User: The target is acylphosphatase from Psychromonas: MEEQDIQYVYKAIVKGKVQGVGFRYFTSKQAKRFNVLGHAKNLQDGSVEVLMLAKKASLLSLIQWLENGPETAIVESFEGEFIDVTEIGDEKPSGFSCL

The starting minibinder is: QPPRYPLRFDKKKPKAAAQLKRYAKGAENSEYAVLQAARLGILYAGQQDSGELKRLVAEFVPLAGIEEPSKKQKARRLELLRQIADLAEKLDAQ

All structures and binding effects here, however plausible, are computed rather than measured.

If you try R4K/E67W in the binder, what do you anticipate for binding?

Model: A large predicted decline. Binder loop residue E67 lies against target K55 and K56 and hydrogen-bonds to the K56 backbone, while binder R4 has no lasting contact. The mutant has no reliable placement. Losing that hydrogen bond is a plausible cause, but neither mutation is tested alone.

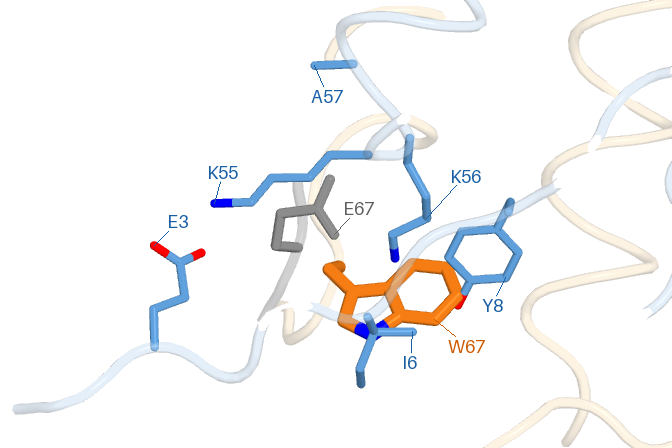
E67W overlaid on the baseline pose near target K55 and K56, with the old side chain gray, the new one orange and target residues blue. Only one of the repeated predictions is pictured each time, with dashes for its possible hydrogen bonds; the text follows the consensus of the predictions, so the two can differ.

User: Is L35Y/R39K harmful or helpful?

Model: Very harmful, according to the prediction. On binder helix 2, L35 nestles among target Y8, K56, L60 and F82, and binder R39 meets target Y10. Afterward, no convincing complex forms. Tyrosine may be too bulky there, though R39K could contribute.

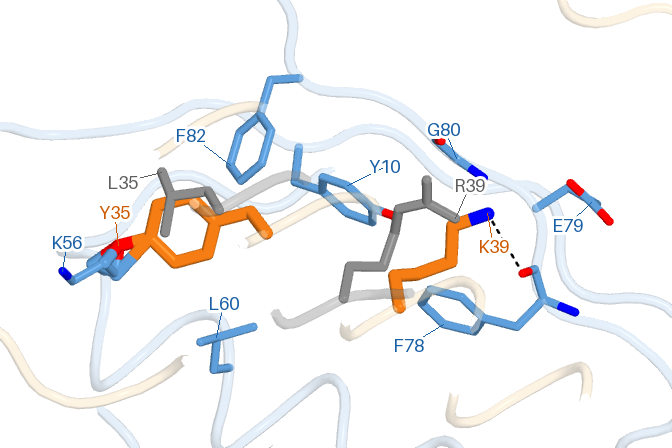
L35Y/R39K with target Y10, K56, L60 and F82.

User: Does S50N make the binder less effective?

Model: No, it is predicted to be about equally effective. Neither side chain at this loop position steadily engages the target, and the starting design remains the baseline.

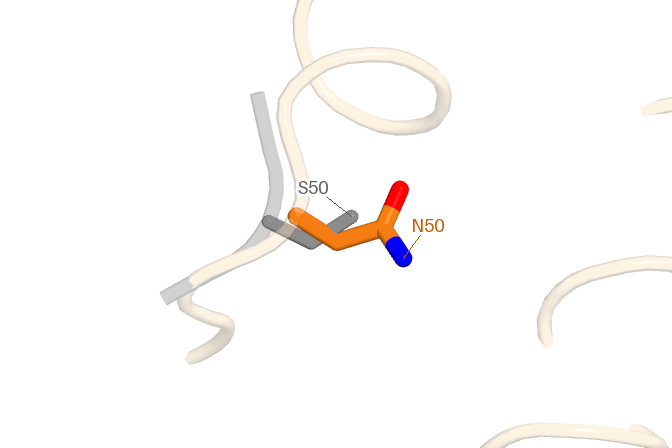
S50N, with no target residue close enough to draw.

User: What would you anticipate from E31L/Y32F?

Model: A steep decline in modelled binding. On helix 2, binder E31 forms a salt bridge with target K56, and binder Y32 rests on target Y8 and F82. The mutant's placement is uncertain. Phenylalanine keeps the ring, so the lost charge seems the likelier cause.

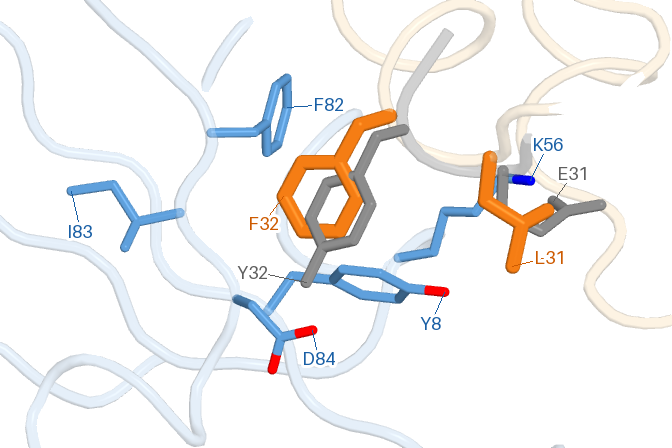
E31L/Y32F with target Y8, K56 and F82.

User: Does A38N/I42A hurt or help?

Model: It hurts predicted binding badly. On helix 2, binder N38 touches target L60 as alanine does, but shortening binder I42 removes its contact with target Q64, and the binder shifts. Either a polar group beside leucine or the lost packing could be responsible.

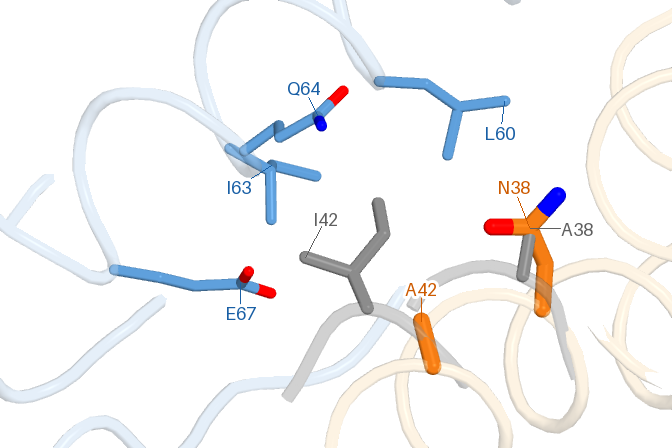
A38N/I42A with target L60 and Q64.

User: Does G65E weaken binding?

Model: Yes, greatly, in the prediction. Binder G65, on helix 3, grazes target K56, A57 and L60, and with glutamate no dependable arrangement emerges. A negative charge may be poorly accommodated at this close approach.

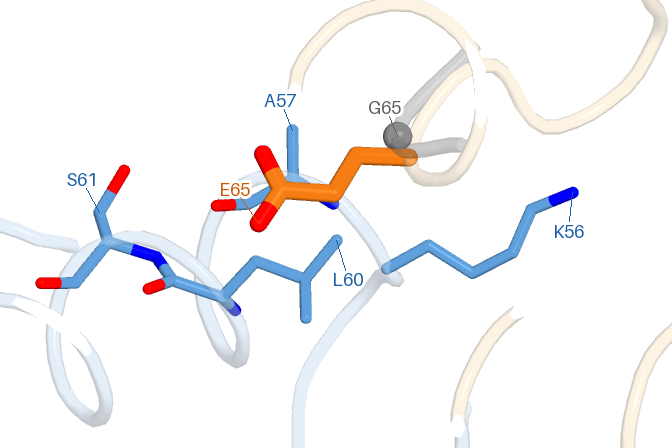
G65E overlaid on the baseline pose near target K56, A57 and L60.

User: If you try L35R, what do you expect?

Model: A large computed decline. Binder L35 fits against target Y8, K56, L60 and F82, whereas the arginine design has no clear docking position. This largely hydrophobic patch probably disfavors a buried positive charge, especially beside a lysine.

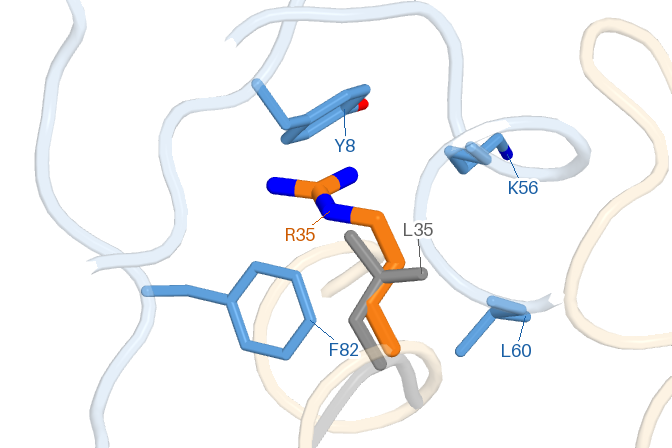
L35R overlaid on the baseline pose among target Y8, K56, L60 and F82.

User: Is L7F harmful or helpful?

Model: Neither, by the prediction. On binder strand 1, both leucine and phenylalanine only brush target E79, so the ring seems to add little.

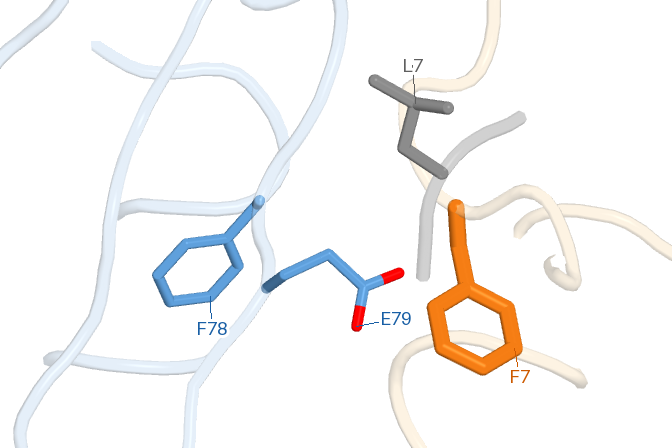
L7F near target F78 and E79, with the old binder overlaid on the new pose.

User: Does E31R render the binder less effective?

Model: Yes, it is expected to be far less effective. Binder E31's salt bridge with target K56 gives way to a likely repulsion, and no trustworthy complex appears. Together with E31L/Y32F, this suggests that the negative charge matters.

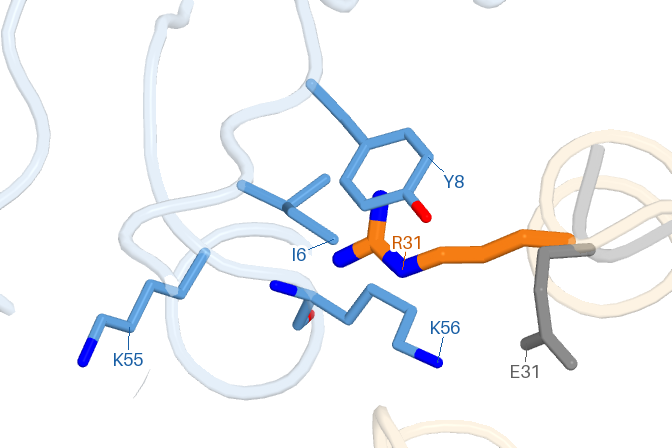
E31R overlaid on the baseline pose near target K55 and K56.

User: What outcome would you anticipate for P2I/A17G?

Model: A large predicted improvement, making this the baseline. Binder loop residue P2 has no stable contact, but I2 lies against target F82, I83 and D84. Position 17, on binder helix 1, stays out of the interface.

Elsewhere, binder F9 gains a backbone-to-backbone hydrogen bond with target F78, binder D10 meets target S77, and binder K11 hydrogen-bonds to the backbone of target E67. Isoleucine may help seat the binder's strand along the target's, but the two mutations are not separated.

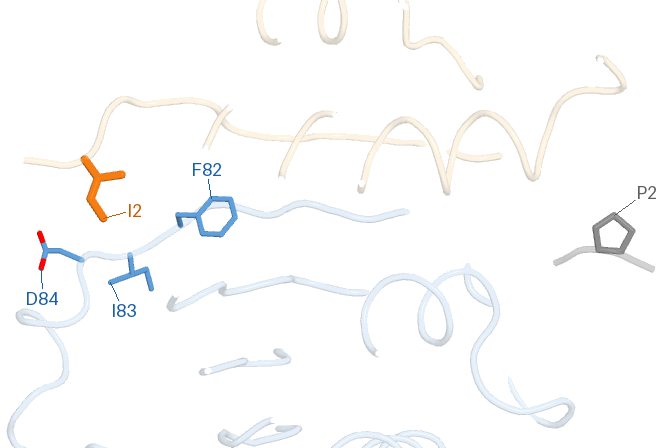
P2I with target F82, I83 and D84, with the old binder overlaid on the new pose.

User: Is adding A64T helpful or harmful?

Model: Strongly harmful, as modelled. On binder helix 3, either residue only skims target K56 and L60, yet the binder moves. Binder L7 and F9 lose their backbone hydrogen bonds to target G80 and F78, although binder K13 gains a salt bridge with target E79. Branched threonine may nudge the strands apart.

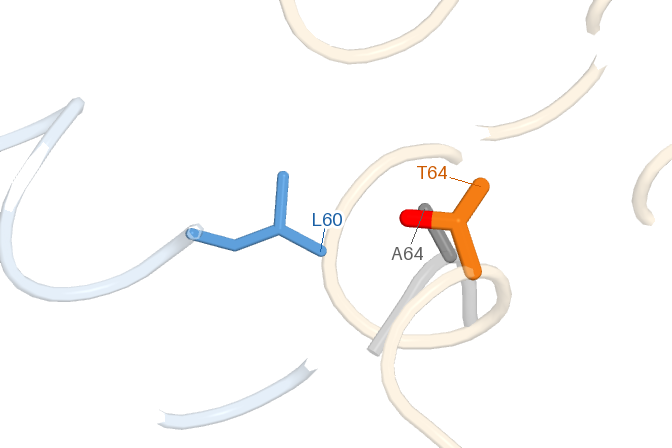
A64T beside target L60.

User: Does Y32E reduce binding?

Model: No, predicted binding is about equal, and the baseline stands. Binder E32 still rests against target Y8 and F82, so an aromatic ring appears unnecessary here.

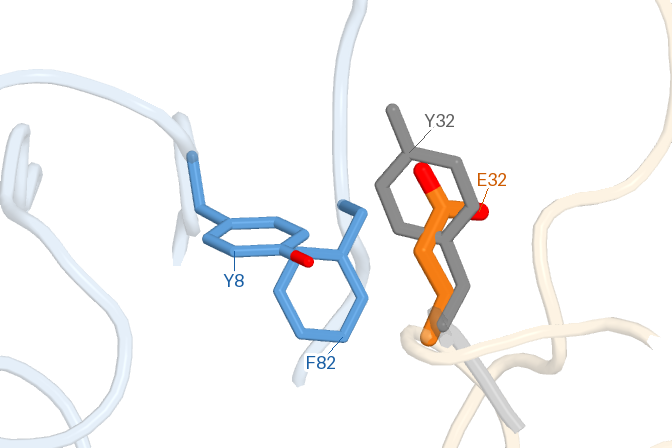
Y32E with target Y8 and F82.

User: What do you expect from F9V?

Model: A decline in computed binding. The binder shifts, and its strand residues 7 and 9 lose their backbone bonds to target G80 and F78. New contacts, from binder K13 to target E79 and binder V61 to target L60, apparently do not compensate. Valine has the same backbone groups, so the effect is probably indirect.

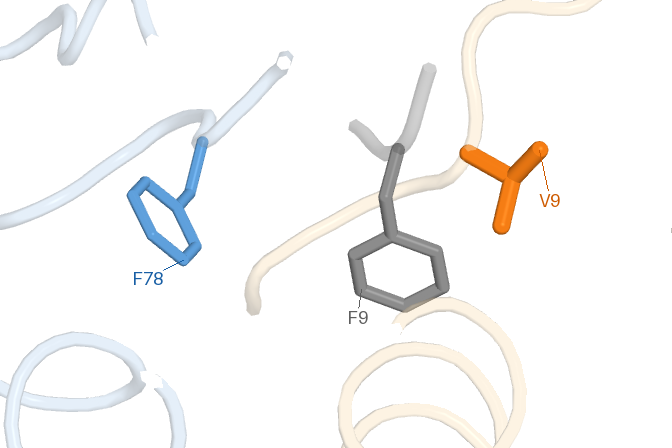
F9V beside target F78.

User: Is R39I harmful or helpful?

Model: Helpful, the prediction indicates, and it joins the baseline. Binder R39 hydrogen-bonds to target Y10 and leans on target Y10, I63 and F78. Isoleucine gives up the hydrogen bond, keeps that packing and adds target L60, while binder D10 leaves target S77. A compact nonpolar side chain seems better suited to this hydrophobic surface.

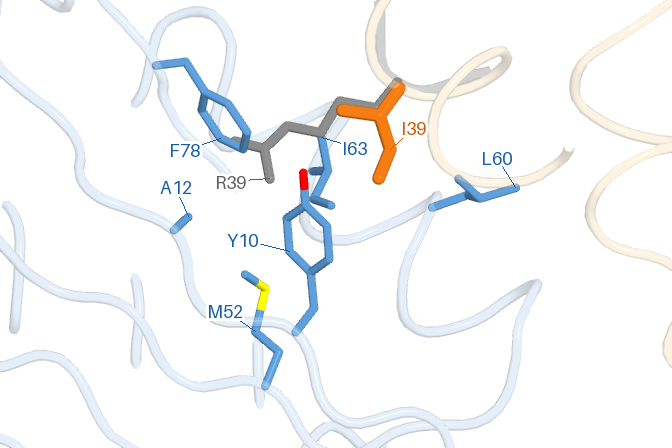
R39I among target Y10, L60, I63 and F78.

User: Does R8E/G65K make the binder less effective?

Model: No, it is modelled as similarly effective, and is not kept. Binder R8 lies against target E79, whereas E8 only grazes target F78 and E79. Binder K65 goes beyond glycine's light touch, resting on target A57 and L60 and hydrogen-bonding to target S61 and Q64. Gains and losses may cancel. Since lysine fits, size alone is unlikely to explain G65E, though the baseline differs.

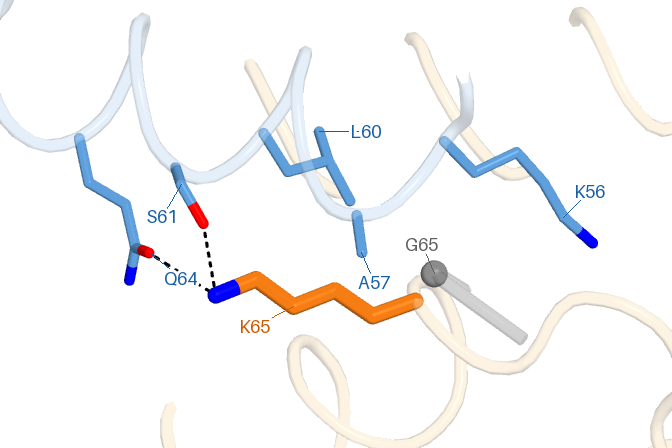
G65K with target A57, L60, S61 and Q64.

User: If you try F9N, what do you anticipate?

Model: Essentially no predicted change, so the baseline stays. As with F9V, the backbone bonds to target F78 and G80 disappear and binder K13 pairs with target E79. Here binder I39 also reaches target F82, and binder I42 reaches target E67. That may compensate, but the contacts do not settle why the outcomes differ.

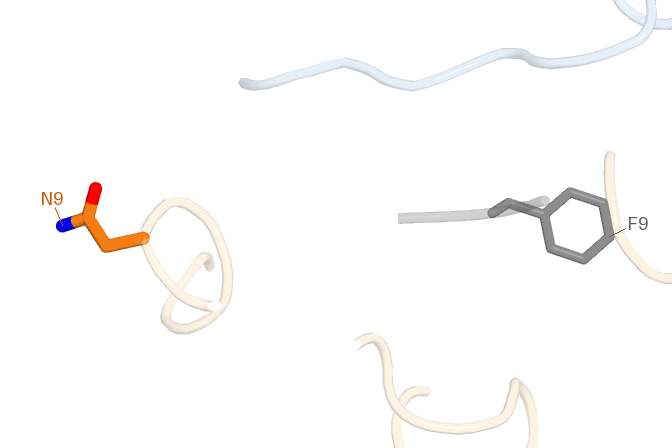
F9N, with the old binder overlaid on the new pose and no target residue close enough to draw.

User: Does Q1N/Y32V hurt or help?

Model: Neither, as computed. The binder's first residue loses a faint contact with target D84, and binder V32 keeps target F82 while losing target Y8. Position 32 again looks tolerant.

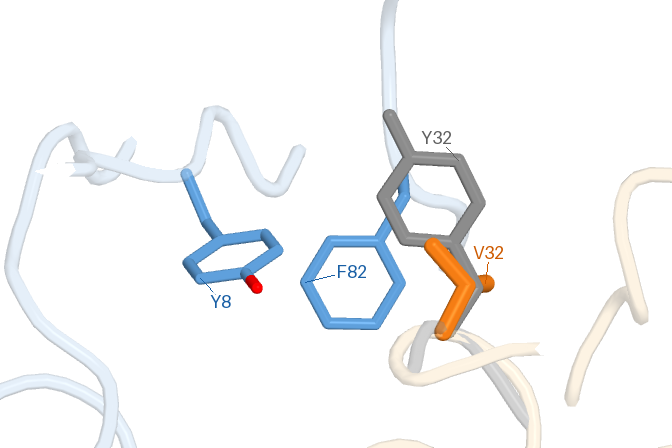
Y32V with target Y8 and F82.

User: Which design comes out best overall?

Model: The one carrying P2I/A17G/R39I, predicted to bind far better than the start, with a confidently modelled interface: QIPRYPLRFDKKKPKAGAQLKRYAKGAENSEYAVLQAAILGILYAGQQDSGELKRLVAEFVPLAGIEEPSKKQKARRLELLRQIADLAEKLDAQ

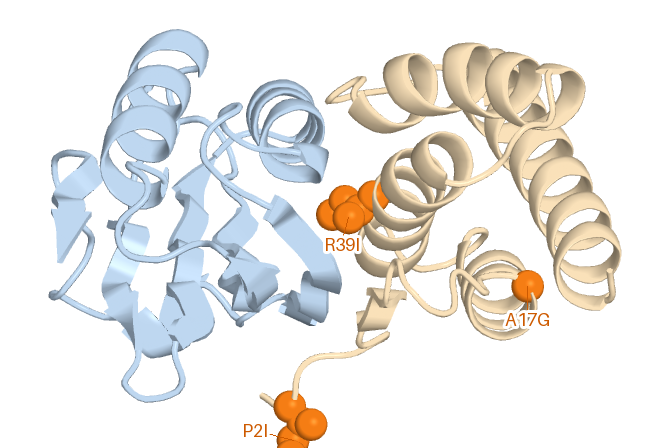
The final complex, with the target pale blue, the binder pale orange and side chains that differ from the start as orange spheres.

User: What does this target want from a binder?

Model: The predictions favor a hydrophobic center on binder helix 2, with L35 and I39 covering target Y8, Y10, L60, I63, F78 and F82. Beside them, they favor the binder's small A38 and larger I42, tested only together. Around target K56, they favor an acidic residue at binder position 31 and probably binder E67's hydrogen bond.

In the best design, binder L7 and F9 also pair through their backbones with target G80 and F78, and binder K11 hydrogen-bonds to target E67, N68, V75 and E76. P2I/A17G is favored as a pair, while binder position 32 accepts varied side chains.

The predictions argue against arginine at binder positions 31 and 35, threonine at 64, glutamate at 65 and valine at 9.